The binder covers an exposed strand of the acyl-CoA thioester hydrolase YbgC from Pseudomonadota, along with the loop that follows it.

Target sequence: MSRSDYRFSFPLRVRYSEIDGQGVVFNAHYLTYYDTAITEYLRALGFSYQTMPEETGTDFHLVRSLVEYKAPIRFDDEIDCCCRTGRIGRSSIQFLLGVYPKGGETLLATGEIVWVNTDQTTRKTVPVPAGLVRRIEAFEQRALQDG

Starting minibinder sequence: MIRKFEITYKGHLYDGTAVKDEKGDAVLTVKPNPKEKFGDGLRSLQTPVDFDDDDDIEKAIKSSFPNAKYKELN

The predicted pose of the binder on its target:
């Protein structure tokens, strides 16, 4: 996996509150970085995750996260949280994340985040909106939906 | 309801917990033991599981921690 696999990145600076007693970023804060990057990734595609539930009656839920810790991230580090889409199921989106130093190529962490779309009333799974699929596939320049 | 697991993967020790809510939905969380240091394969997982299905829990662990060893704790 290399940084060139990603067309989108979100820059951030690590804050003191995000480090543990050993001076490195604590596990839970990686998930916050990933959620922020995904939100901004979708915003860059013209998709407003924040207003989707009111507009559609459906809402995405995080159902799976996997974080791999490659190297420590410390207070005041400047990092880029890169985001791309791996695959799109009928009701699910797999986001793939890679964390790099600002201006650097060393992989610091990876993430897999899976969202599932559900109807707010029935709680049944429902398709990923076709407009969102088209925006993602156009951005990634790949066919990603397989089911 | 909570089920606890000890997991070993690539020399790293993990604490696993499957937590079932009031609706019967369950999530498995696997986190490095606090004493672990950075090294190959260090990772954490949160994923849905069937709380009462031992085979499903094993599948969830081994799909993200291939060839891991694990045991349930009392």

The target strand runs from Val63 to Tyr69, and the loop from Lys70 to Pro72. The binder's fourth strand pairs with this strand through backbone hydrogen bonds, while binder Phe38 reaches toward the loop. All structures and outcomes here come from computation, and no affinity is measured. Each variant is made from, and compared with, the baseline, the best design so far.

## Variant 1

Gly39Val, in a binder loop, is predicted to strengthen binding. Like the glycine, valine only grazes target Tyr69, but its neighbours change: binder Asp40 gains a salt bridge to target Lys70, and binder Gly41 a backbone hydrogen bond to Tyr69, while binder Leu42 loses side-chain contact with that tyrosine. Valine may restrict the loop to a shape that suits the target. This variant becomes the baseline.

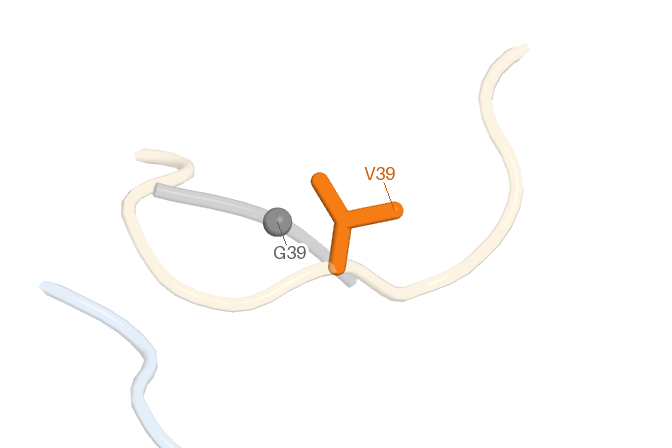
Gly39Val, with no target residue near enough to draw; close-ups show old side chains in gray, new ones in orange and target residues in blue. In every panel, a dashed line is a polar contact in that particular model; the description keeps to bonds found in a majority of the models.

## Variant 2

Ser44Thr is predicted to be harmless, with no clear gain. Threonine retains a hydroxyl, and it keeps serine's hydrogen bond and contact with target Tyr69, as well as the backbone pairing with target Val67. Binder Leu42 touches Tyr69 again, but the baseline stays.

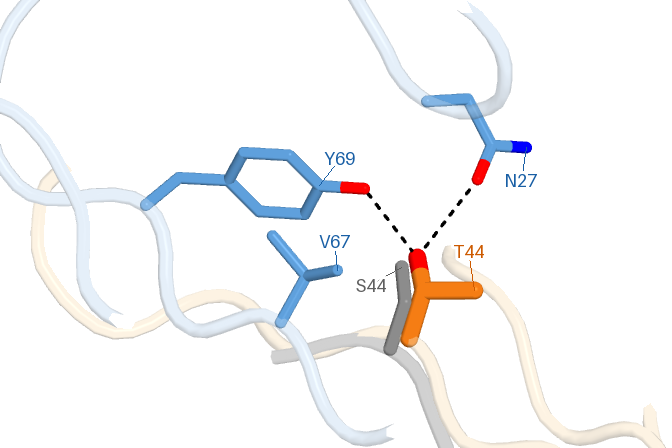
Ser44Thr with target Asn27, Val67 and Tyr69.

## Variant 3

With Phe38His, Ser44Asp, Leu45Tyr and Ser64Lys, the binder is predicted to bind far more weakly. The complex cannot be modelled reliably, so the new contacts are unknown. Binder Phe38 lies against target Tyr69 through Pro72 in the baseline, and histidine may suit that patch poorly. Lysine at binder position 64 could also repel target Arg64. No replacement can be singled out.

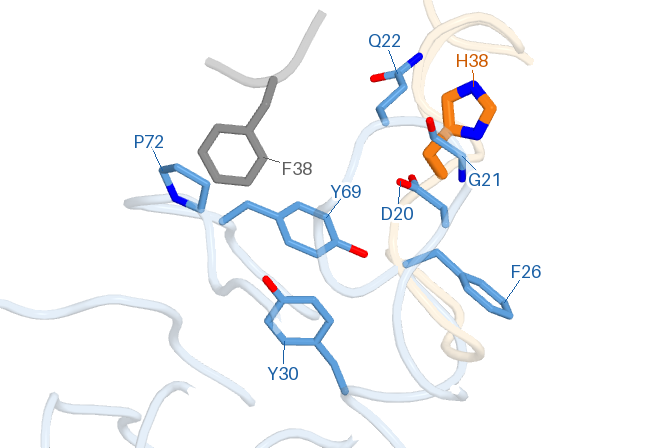
Phe38His, overlaid on the baseline pose, with target residues including Tyr30, Tyr69 and Pro72.

## Variant 4

Pro48Leu leaves predicted binding about the same. Both residues touch target Val63, and leucine, which has the backbone NH that proline lacks, adds a backbone hydrogen bond to it. Binder Thr47 also settles against target Arg64. These additions bring no clear benefit, and the baseline is kept.

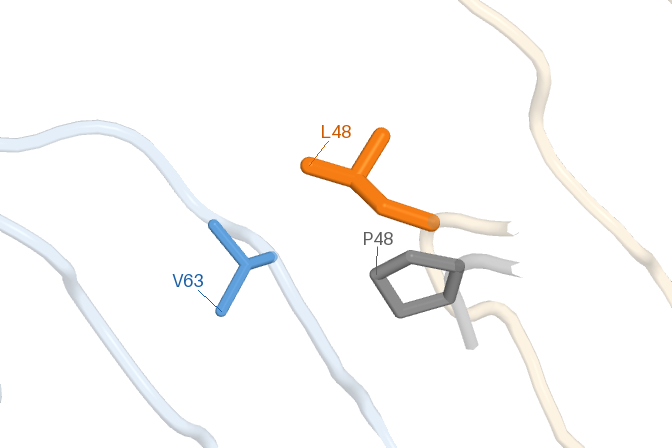
Pro48Leu beside target Val63.

## Variant 5

The combination of Lys31Leu, Phe38Leu, Leu42Tyr and Gln46Ser underperforms in silico. Binder Leu38 reaches only target Tyr69, giving up phenylalanine's contacts with Lys70, Ala71 and Pro72. The salt bridge from binder Asp40 disappears, as does binder Ser64's contact with target Leu66. Binder Tyr42 adds contact with Tyr69, while positions 31 and 46 behave as before. Reduced coverage of the target loop is a plausible cause.

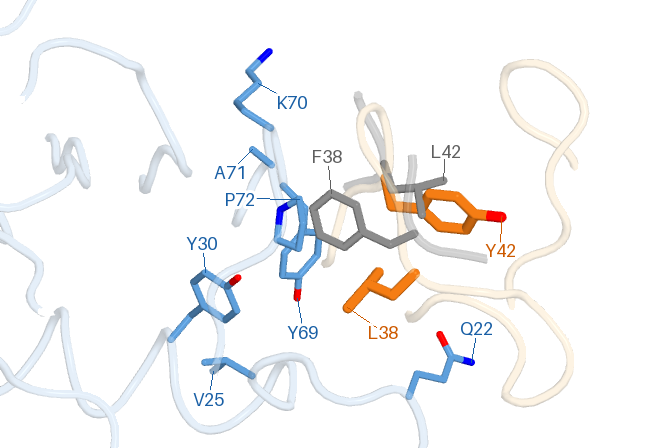
Phe38Leu and Leu42Tyr with target residues including Tyr69, Lys70, Ala71 and Pro72.

## Variant 6

Together, Lys31Glu, Leu42Glu, Leu45Tyr and Gln46Glu are predicted to be very harmful. The contacts do little to explain this: backbone pairing survives, binder Tyr45 still touches target Leu66, and only binder Ser64's contact with Leu66 is lost. The added negative charge may be unfavorable near target Glu68, though this is untested.

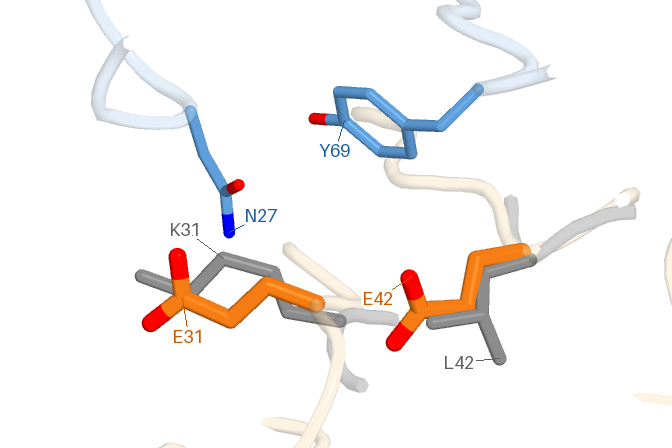
Leu42Glu and Lys31Glu with target Asn27 and Tyr69.

## Variant 7

Lys31Glu, Leu42Ile, Thr47Val and Ser64Ala are jointly predicted to weaken binding. Binder positions 47 and 64 lose their hydroxyls and with them their hydrogen bonds to target Arg64, although binder Ser63 now bonds to that arginine. Binder Ile42 keeps its backbone pairing and gains contact with target Tyr69. With gains and losses mixed, the cause is unclear.

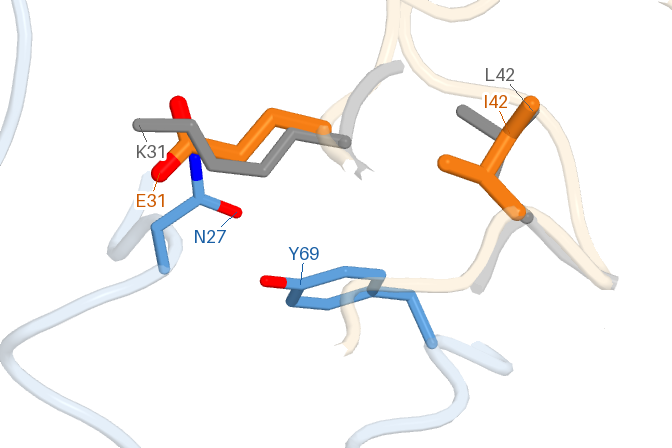
Leu42Ile and Lys31Glu with target Asn27 and Tyr69.

## Variant 8

Phe38Val alone is predicted to bind more weakly. The phenyl ring spans target Tyr69, Lys70, Ala71 and Pro72, whereas valine merely brushes target Val24 and Tyr69. Being nonpolar is apparently not enough here: the patch seems to need the reach and flat face of the ring.

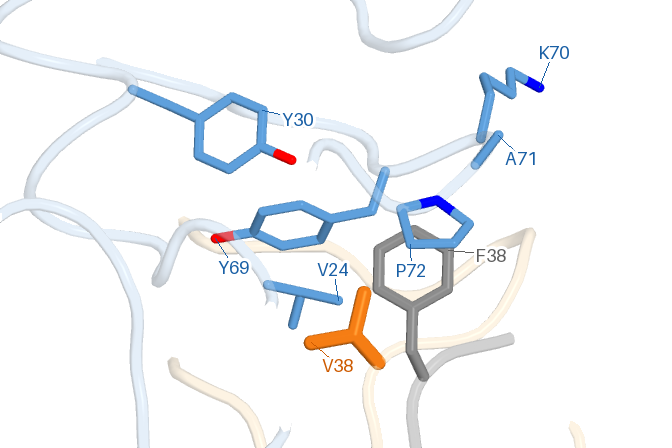
Phe38Val with target Val24, Tyr30 and Tyr69 through Pro72.

## Variant 9

A variant carrying Phe38Ser, Leu42Ile, Ser44Phe and Leu45Met underperforms by a wide margin in silico. Binder Ser38 makes no lasting contact, and binder Asp40 no longer rests against target Lys70. Binder Phe44 spreads across target Asn27, Leu31, Val67 and Tyr69 but cannot form serine's hydrogen bond to Tyr69. Binder Met45 keeps the contact with target Leu66. Losing the ring at position 38 probably contributes, as it is costly on its own.

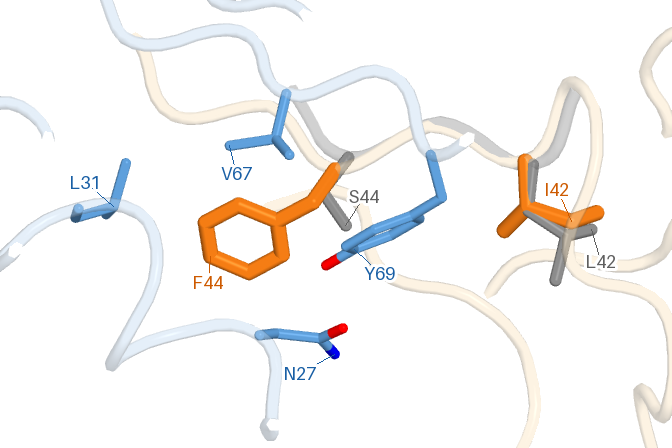
Ser44Phe and Leu42Ile with target Asn27, Leu31, Val67 and Tyr69.

## Variant 10

The set Lys31Asn, Phe38Tyr, Asp40Ile and Leu42His is predicted to be harmful. Although aromatic, binder Tyr38 only skims target Gln22 and Pro72, perhaps because its hydroxyl does not fit where the phenyl ring sits. Binder Ile40 trades the salt bridge with target Lys70 for nonpolar contact with Ala71 and Pro72. Binder His42 keeps its backbone bond, and Asn31 has no stable contact. Either loop replacement could contribute.

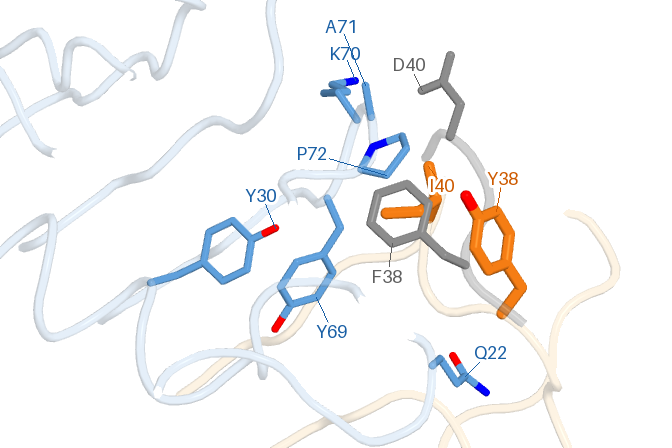
Phe38Tyr and Asp40Ile with target Gln22, Tyr30 and Tyr69 through Pro72.

## Variant 11

Leu42Val is predicted to weaken binding. Its backbone bond to target Tyr69 persists, and the losses appear nearby: binder Phe38 leaves target Lys70 and Ala71, and binder Ser44 loses its hydrogen bond to Tyr69. Leucine may therefore help position its neighbours, a role that contacts with the target alone would not reveal.

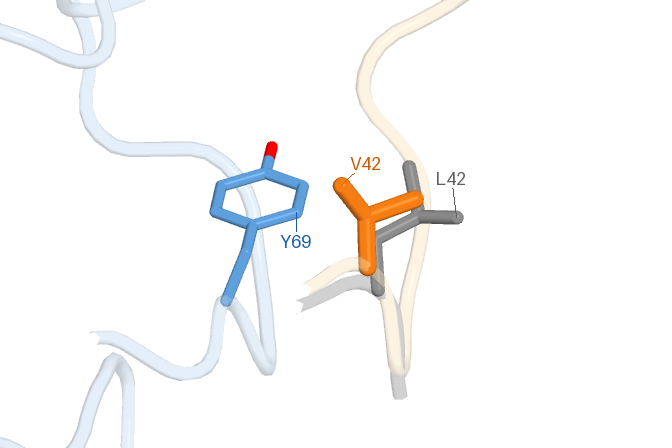
Leu42Val beside target Tyr69.

## Variant 12

Ser64Ala, in the binder's helix, is predicted to be neutral. Alanine keeps the contact with target Leu66 and drops the hydrogen bond to target Arg64, which binder Ser63 takes over. That handover may explain why the hydroxyl is dispensable. The baseline is unchanged.

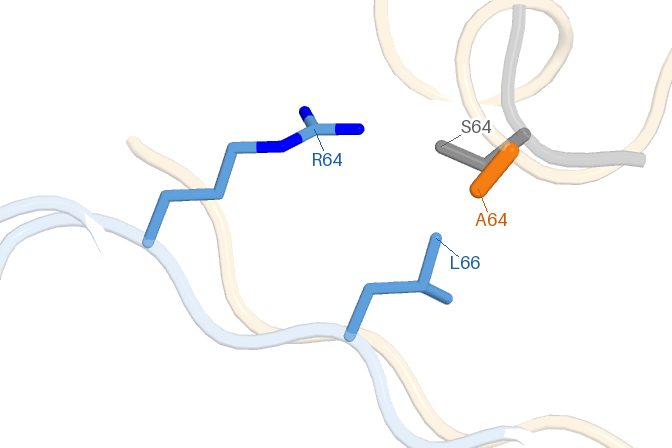
Binder Ser64Ala with target Arg64 and Leu66.

## Variant 13

Combining Phe38Asn, Asp40Gln, Arg43Asn and Ser64Ile gives a design predicted to bind much more weakly. No trustworthy binding arrangement emerges. The replacements remove the ring at binder position 38 and the charges that pair binder Asp40 with target Lys70 and binder Arg43 with target Glu68. These losses may add up, but their shares are unknown.

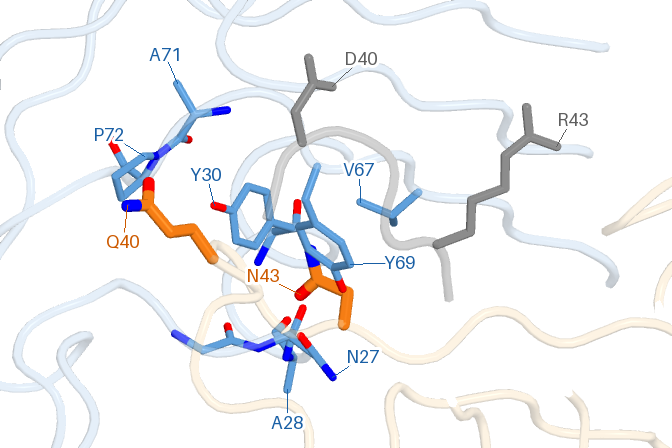
Arg43Asn and Asp40Gln, overlaid on the baseline pose, with target residues including Val67, Tyr69, Ala71 and Pro72.

## Variant 14

Gln46Thr makes no appreciable difference in silico. Either residue pairs with target Ser65 through the backbone, so the side chain seems to matter little in this exchange. The baseline retains glutamine.

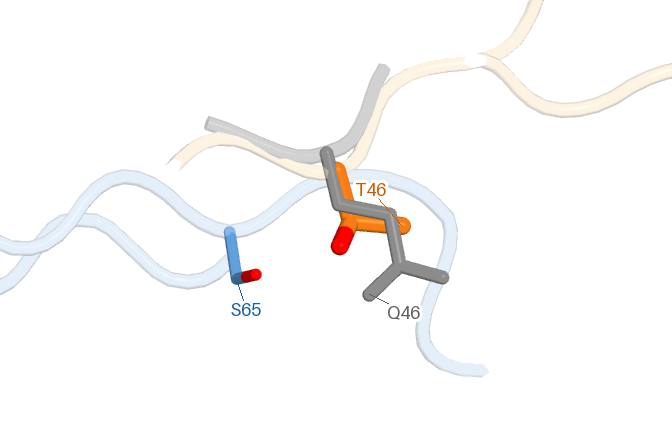
Gln46Thr beside target Ser65.

## Variant 15

With Lys37Gly, Ser44Thr, Pro48Leu and Ser64Ala, the design outperforms the baseline in silico. Binder Thr44 preserves the bonds to target Val67 and Tyr69, Leu48 adds backbone pairing with target Val63, and Ala64 stays against target Leu66. Binder Leu45 and Thr47 gain contact with target Arg64, and Thr47 bonds to the Val63 backbone.

Three of these replacements are neutral singly, while Lys37Gly is untested alone, and neither residue at position 37 holds contact with the target. The gain could come from small effects accumulating or from altered loop flexibility. All four are carried into the new baseline.

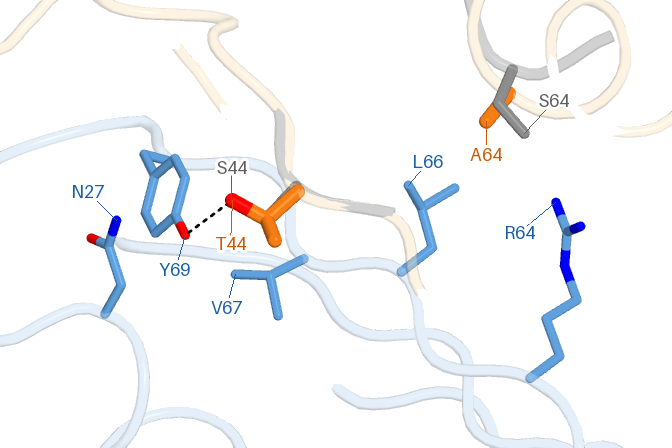
Binder Ser44Thr and Ser64Ala with target Asn27, Arg64, Leu66, Val67 and Tyr69.

## Variant 16

Arg43Val is predicted to be harmful. Valine still touches target Leu66 and Glu68 but cannot form arginine's salt bridge with Glu68, and binder Ala64 loses contact with Leu66. Although valine generally suits strands, the charge pair appears more valuable here.

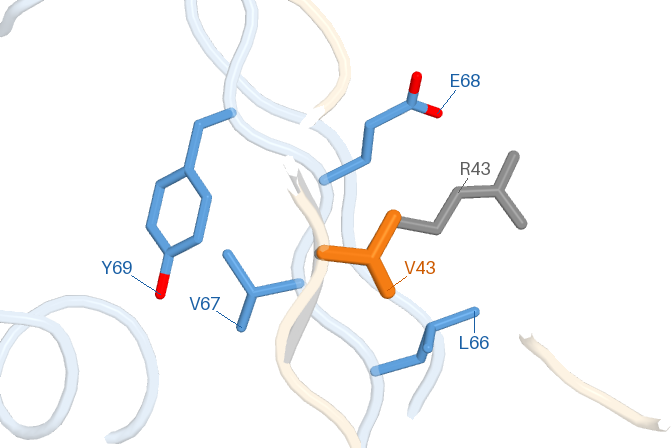
Arg43Val with target Leu66, Val67, Glu68 and Tyr69.

## The resulting design

Variant 15 is the best overall, carrying Lys37Gly, Gly39Val, Ser44Thr, Pro48Leu and Ser64Ala. It is predicted to bind far more tightly than the starting design, and its interface is modelled with confidence.

Final sequence: MIRKFEITYKGHLYDGTAVKDEKGDAVLTVKPNPKEGFVDGLRTLQTLVDFDDDDDIEKAIKSAFPNAKYKELN

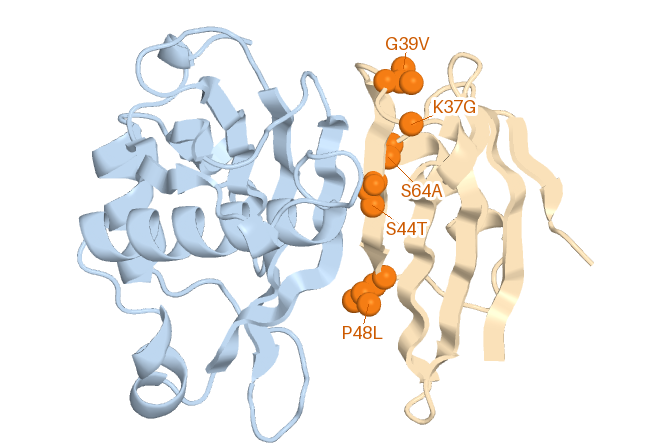
The final complex, with the target in pale blue, the binder in pale orange and side chains that differ from the start as orange spheres.

## What this target wants

The predictions favor a binder strand paired along the target's exposed edge, with backbone bonds from binder positions 41 and 42 to Tyr69, 44 to Val67, 46 to Ser65 and 48 to Val63.

On the binder, they favor phenylalanine at 38 to cover the target loop, valine over glycine at 39, and leucine over valine at 42. Arginine at 43 complements target Glu68. Aspartate at 40 complements target Lys70, though it is never replaced alone. Position 44 accepts serine or threonine, whose hydroxyls bond to target Tyr69. Leucine at 45 and threonine at 47 lie against target Arg64, while positions 46, 48 and 64 tolerate the single replacements tried.

The predictions argue against shrinking binder Phe38 or Leu42, or removing the charge of Arg43. Every variant that replaces Phe38 fares worse, as does the one adding several glutamates. Extra contacts elsewhere do not reliably make up for weaker coverage of target Tyr69 through Pro72.